Designing a minibinder against 2-deoxy-D-gluconate 3-dehydrogenase

The binder covers a surface of 2-deoxy-D-gluconate 3-dehydrogenase made of an exposed β-strand edge and a largely nonpolar patch of neighbouring helices and loops. The binder has 70 residues.

Target sequence: MVPRRRGKIINFCSLLTFQGGLTVPAYAAAKGALGQLTKALSNEWSSANVQVNGIVPGYIATDMNERLLADPVRLRQISERIPAGRWGAPRDFAGPAVFLASAASQYVCGELLVVDGGWMGR

Starting binder: SPDVRLNDASLNPAEAEIFAEALKGLSFDEKEARLEEMFDESEDLSMKEFIAMQAFLVKVHRMVMEELNQ

At the start, the binder's strand pairs with target Lys8, Ile10 and Phe12. Its second helix lies against target Met64, Arg67 and Leu68, and its third runs from there past Ile60 and Pro90 to Val98. All structures here are computed, and the effect of each change is inferred from those predictions, not measured. Each variant is made from the baseline, the best design so far, and compared with it.

1. V60M leaves predicted binding unchanged. In the third helix, valine touches target Pro90 and Phe93, whereas methionine reaches Phe12, Phe93 and Ala94. One set of nonpolar contacts seems simply to replace another.

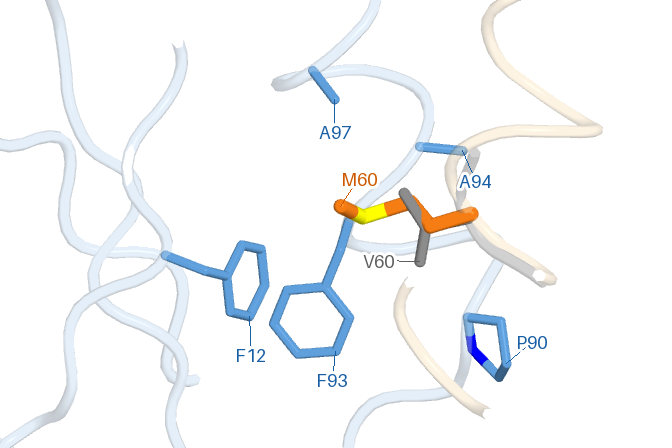
V60M near target Phe12, Pro90, Phe93 and Ala94, with the old side chain gray, the new one orange and target residues blue. Throughout, dashed lines are the polar contacts of just the one model drawn; the description keeps to bonds found in a majority of the models.

2. N7E has a neutral predicted effect. This strand position loses its hydrogen bond and packing with target Asn11 but keeps its backbone bonds to Ile10 and Phe12. The asparagine side chain therefore looks dispensable.

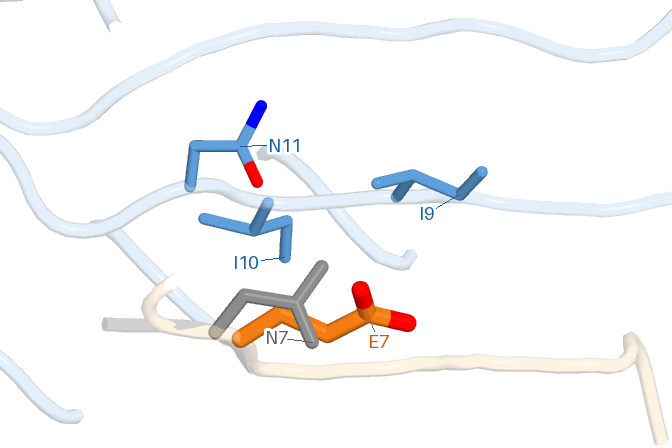
N7E beside target Ile9, Ile10 and Asn11.

3. N7I with M53F outperforms the baseline in silico, and both changes are carried forward. Binder Ile7 gives up target Asn11 and keeps the backbone pairing. In the third helix, Met53 touches only target Ile60, while Phe53 adds Phe12 and Pro57. A broad ring plausibly fills this nonpolar site better, and isoleucine suits strands, but neither change is tested alone.

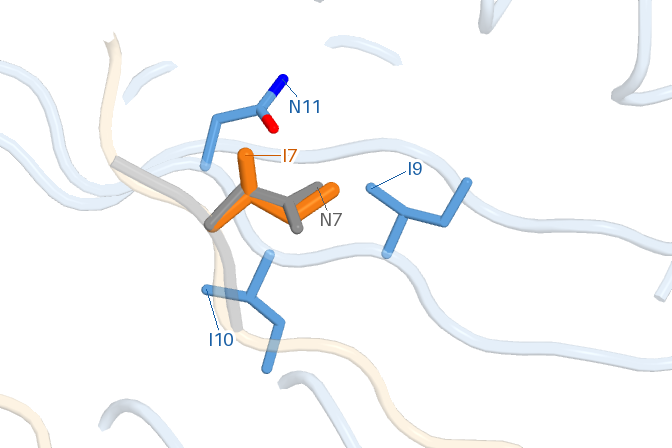
N7I beside target Ile9, Ile10 and Asn11.

4. L35G with F53P comes out far behind in the prediction, with no reliable placement of the binder. Binder Leu35 only grazed target Met64, but Phe53 lay against Phe12, Pro57 and Ile60. Besides removing bulk, glycine and proline both destabilize helices, so the fold itself may suffer.

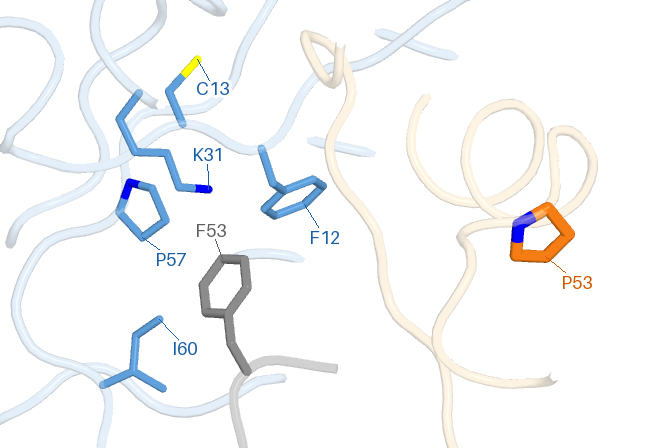
F53P overlaid on the baseline's pose, near target Phe12, Pro57 and Ile60.

5. With L11A and K59R, predicted binding is unchanged. Binder loop residue Leu11 has no stable contact, and alanine merely brushes target Ala26 and Ala30. In the third helix, arginine rests on target Pro90 as lysine does, presumably through its similar hydrocarbon stem.

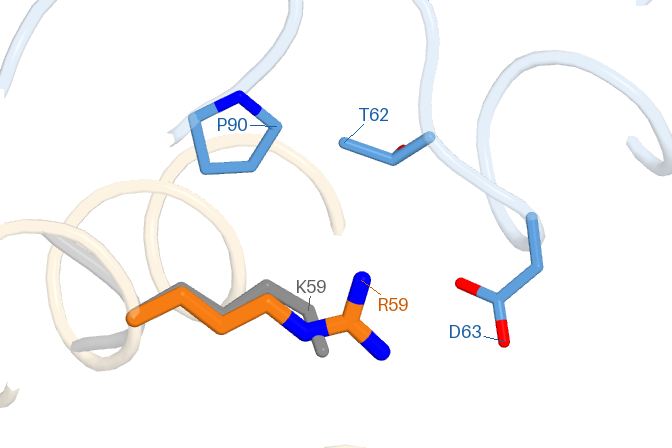
K59R near target Thr62, Asp63 and Pro90.

6. I7H with F39G is predicted to weaken binding greatly. Binder His7 retains the strand pairing, but Gly39 loses the phenylalanine's hold on target Met64, Arg67 and Leu68. Nearby, binder Glu36 loses Met64 and its salt bridge to Arg67. The missing ring in the second helix is the likelier cause, though histidine may contribute.

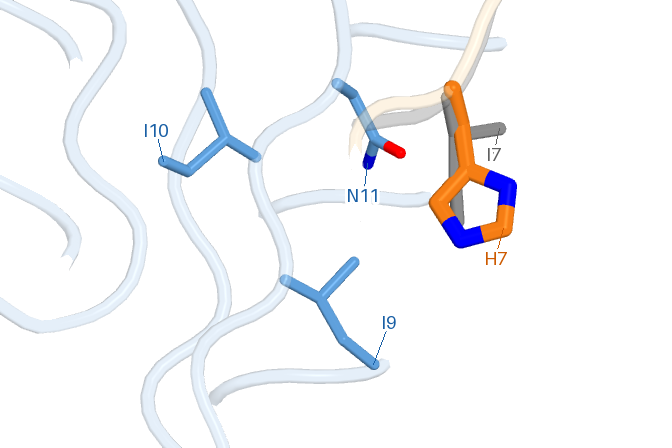
I7H beside target Ile9, Ile10 and Asn11.

7. R5P, L11M and F56V together underperform in silico. Proline has no amide hydrogen to donate, and binder positions 5 and 3 both lose backbone bonds to target Lys8. In the third helix, Val56 keeps only target Ile60, where phenylalanine also reached Phe12, Pro90 and Phe93. Binder Met11, like leucine, makes no lasting contact. Frayed pairing and thinner packing could each explain the decline.

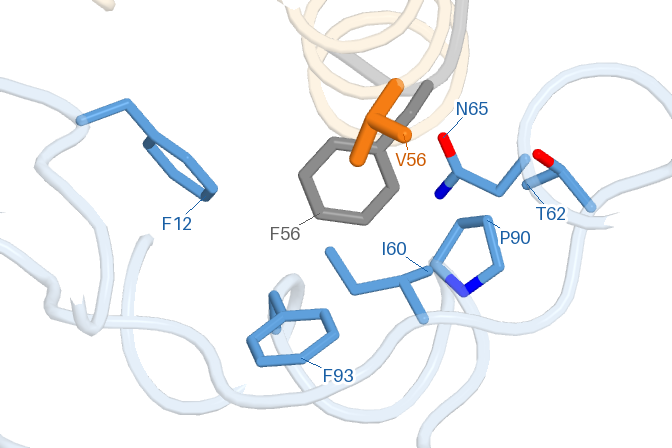
F56V among target Phe12, Ile60, Pro90 and Phe93.

8. K59I makes no difference to predicted binding. Isoleucine takes over the contact with target Pro90, suggesting that this position needs no positive charge. Salt bridges appear from binder Asp3 to target Arg6 and from Asp40 to Arg67, without evident benefit.

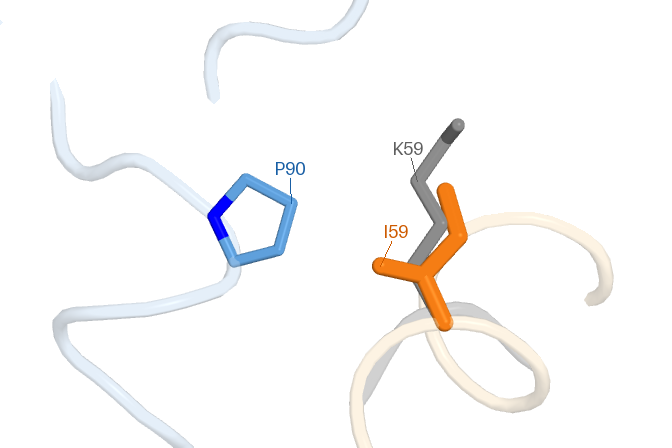
K59I beside target Pro90.

9. I7L comes out level in the prediction. The backbone bonds to target Ile10 and Phe12 persist, so the pairing seems indifferent to where this side chain branches.

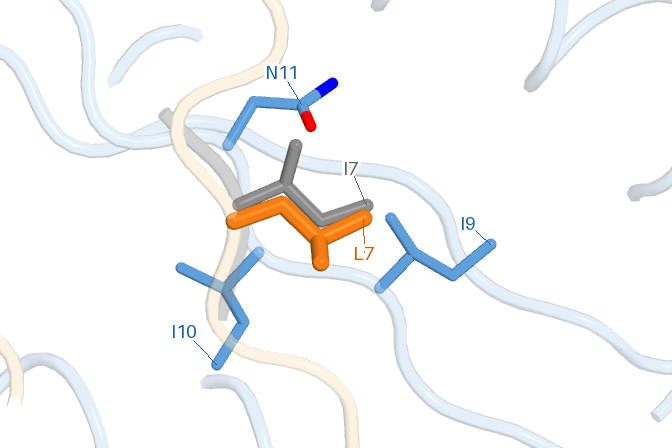
I7L beside target Ile9, Ile10 and Asn11.

10. The predicted effect of E49S is neutral. In the third helix, glutamate leans on target Leu68, which the shorter serine hardly reaches, and binder Phe39 also loses that contact. The glutamate's packing apparently adds little to this baseline.

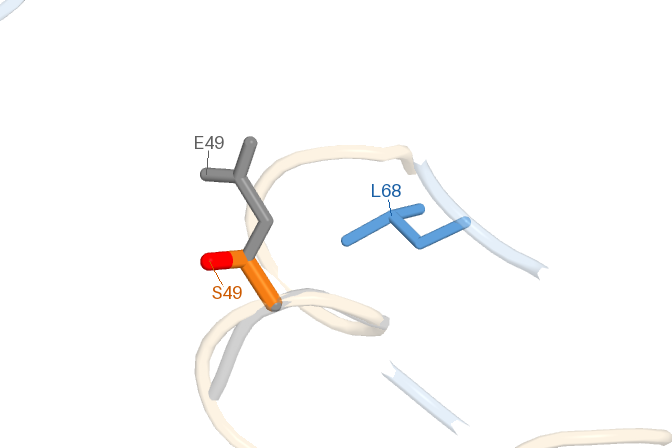
E49S beside target Leu68.

11. K48E, F53L and L57I sharply reduce predicted binding, and the binder finds no dependable pose. All three lie in the third helix, where Lys48 touched target Leu68, and Phe53 and Leu57 shared target Phe12. Reshaping both of the latter may spoil a close fit, but the charge reversal cannot be excluded.

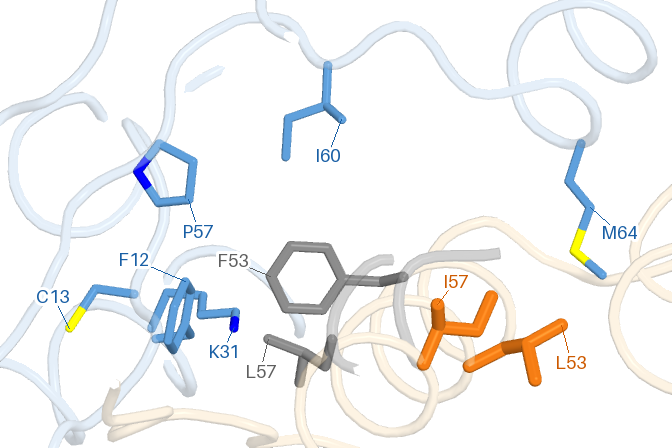
F53L and L57I overlaid on the baseline's pose, near target Phe12, Pro57 and Ile60.

12. V64M is predicted to bind about as well as the baseline. Late in the third helix, methionine meets the same target Ala97 and Val98 as valine. This nonpolar spot seems to accept extra length without rewarding it.

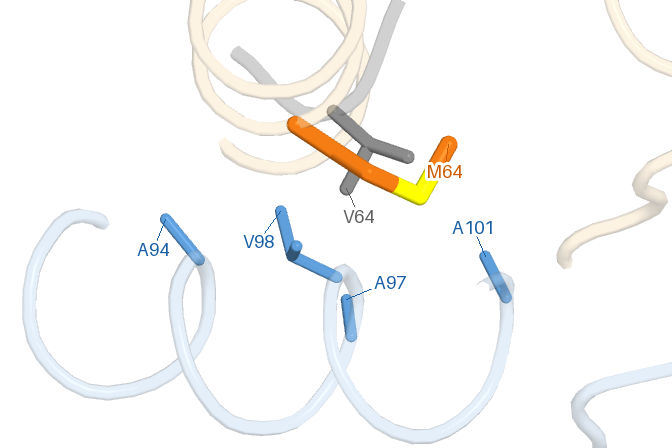
V64M near target Ala97 and Val98.

13. N12T far outperforms the baseline in silico and is carried forward. Neither asparagine nor threonine at this binder loop position has a persistent target contact. Nearby, however, binder Ala9 gains packing on target Asn11 and a backbone bond to Phe12. Binder Asp40 also gains a salt bridge to target Arg67, while Asp8 loses one to Lys31. Threonine may act indirectly, shaping the loop so that the strand pairing extends.

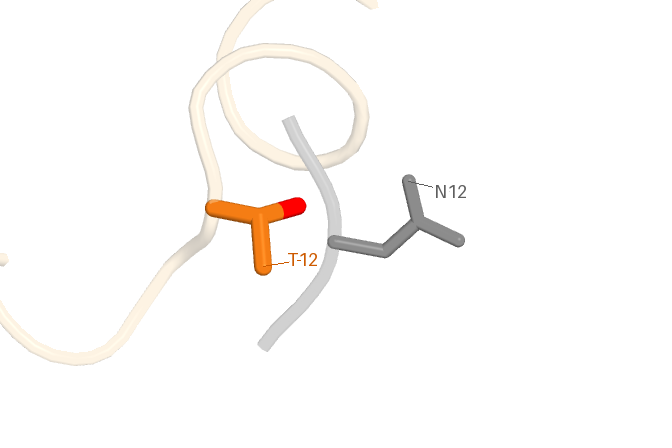
N12T, with no target residue close enough to be drawn.

14. After D40E, predicted binding stays the same. Both acids form a salt bridge from the second helix to target Arg67, whose long, flexible side chain can probably accommodate either.

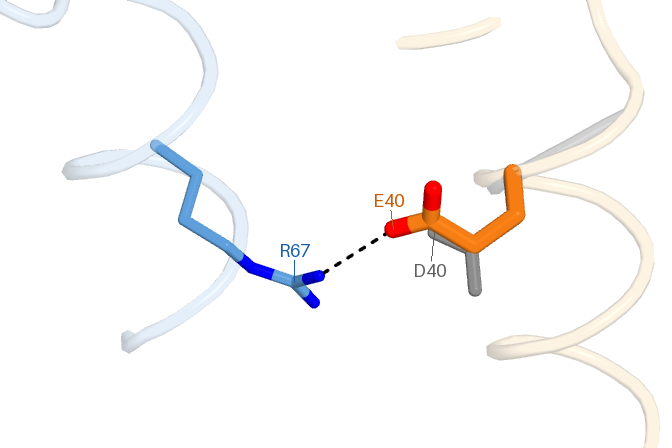
D40E beside target Arg67.

15. V4S with L57G has a strongly negative predicted effect. In the strand, valine sits against target Ala101, while serine only skims Ala101 and Lys8. Binder Gly57 loses the leucine's contact with target Phe12 and may loosen the third helix, whose Leu45 and Glu49 let go of target Leu68. Either loss of nonpolar bulk could be responsible.

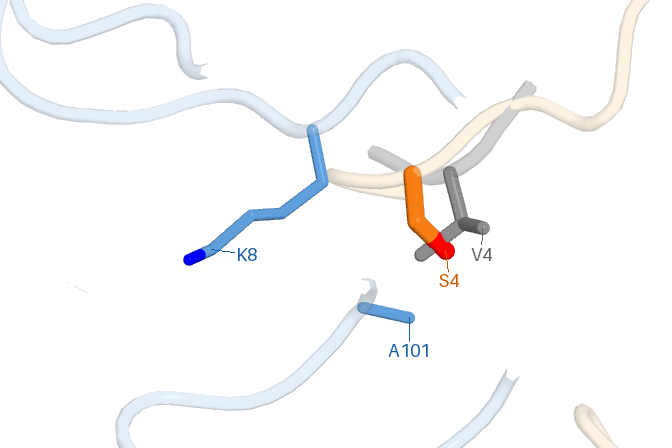
V4S near target Lys8 and Ala101.

16. Predicted binding is improved by V4I, E49L and F50K, and all three enter the baseline. Binder Ile4 stays on target Ala101. Leu49 keeps target Leu68, now as a nonpolar partner, but drops the glutamate's contact with Thr17. Lys50 just grazes target Ser14, replacing a phenylalanine with no regular contact. Elsewhere, binder Asp8 gains hydrogen bonds to target Ser14 and Leu6 meets Ile10. A better seated strand may help, but the credit cannot be divided.

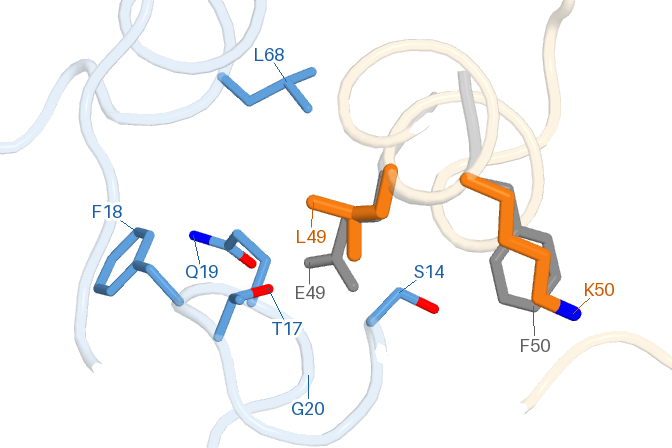
E49L and F50K near target Ser14, Thr17 and Leu68.

17. R5E, I7N and L49E fall far behind in the prediction. Binder Glu5 and Asn7 keep their backbone bonds; Glu5 gains packing on target Ile9, while Asn7 trades Ile9 for a hydrogen bond to Asn11. Glu49 scarcely reaches target Leu68. Binder Asp3 loses its backbone bond to target Arg6, and Asp8 part of its hold on Ser14. Earlier baselines tolerated Asn7 and Glu49, so these contacts only partly explain so large a drop.

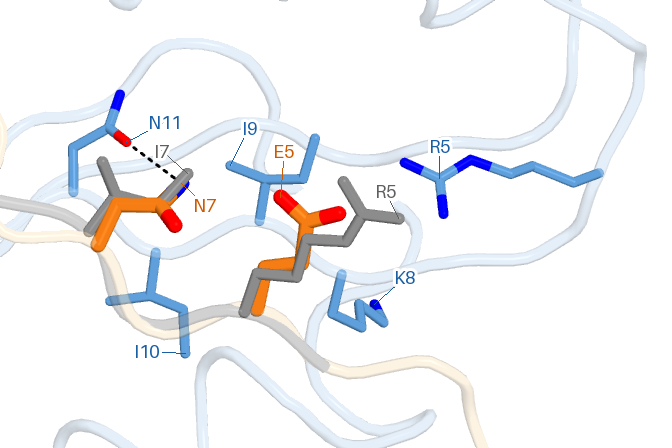
I7N and R5E along target Lys8, Ile9, Ile10 and Asn11.

18. D3E, D8N and K48F are predicted to weaken binding. Binder Glu3 keeps the backbone bonds to target Arg6 and Lys8, and Phe48 touches target Leu68 as lysine does. Asn8, however, loses the aspartate's hydrogen bonds to target Ser14, and binder Ser10 loses one too. A carboxylate is the stronger acceptor, making D8N a plausible, though unproven, cause.

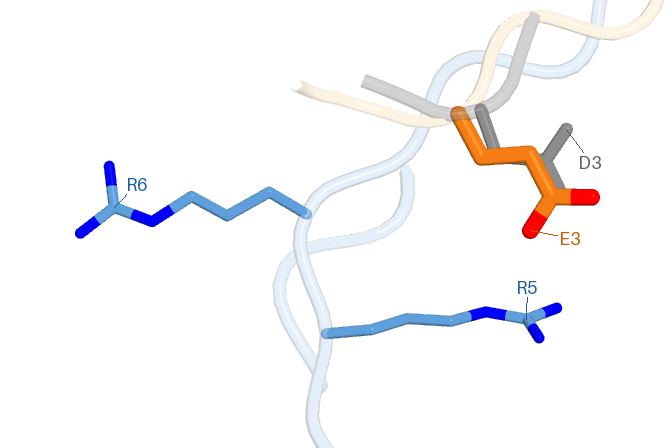
D3E near target Arg5 and Arg6.

The best design overall is variant 16, which carries V4I, N7I, N12T, E49L, F50K and M53F and far outperforms the starting binder in silico, with a confidently predicted interface.

Final binder: SPDIRLIDASLTPAEAEIFAEALKGLSFDEKEARLEEMFDESEDLSMKLKIAFQAFLVKVHRMVMEELNQ

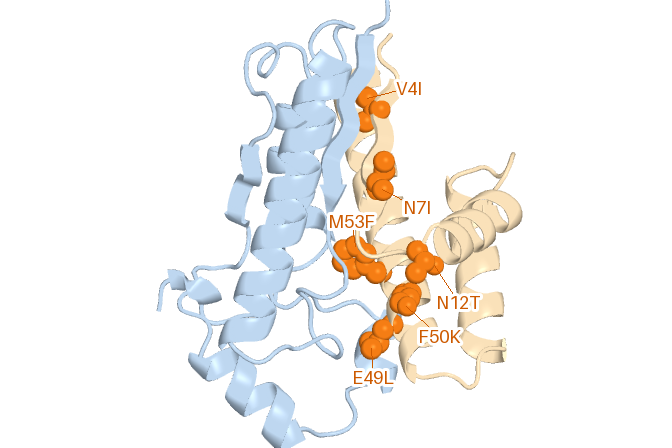
The final complex, with the target pale blue, the binder pale orange and side chains that differ from the start shown as orange spheres.

The predictions favor a binder strand with unbroken backbone pairing from position 3 to 9, along target Arg6 to Phe12. They favor valine or isoleucine at binder position 4 against target Ala101, isoleucine or leucine at 7, aspartate at 8 to bond with target Ser14, and threonine in the loop at 12.

On the helices, they favor large nonpolar side chains: binder Phe53, Phe56 and Leu57 around target Phe12, and Phe39 with Leu49 at the patch around target Met64 and Leu68. Acids at binder positions 36 and 40 suit target Arg67, while positions 59, 60 and 64 tolerate the alternatives tried. The changes to avoid are proline in the paired strand, glycine or proline in the helices, and smaller side chains in place of the interface phenylalanines, though these warnings all come from variants with several changes at once.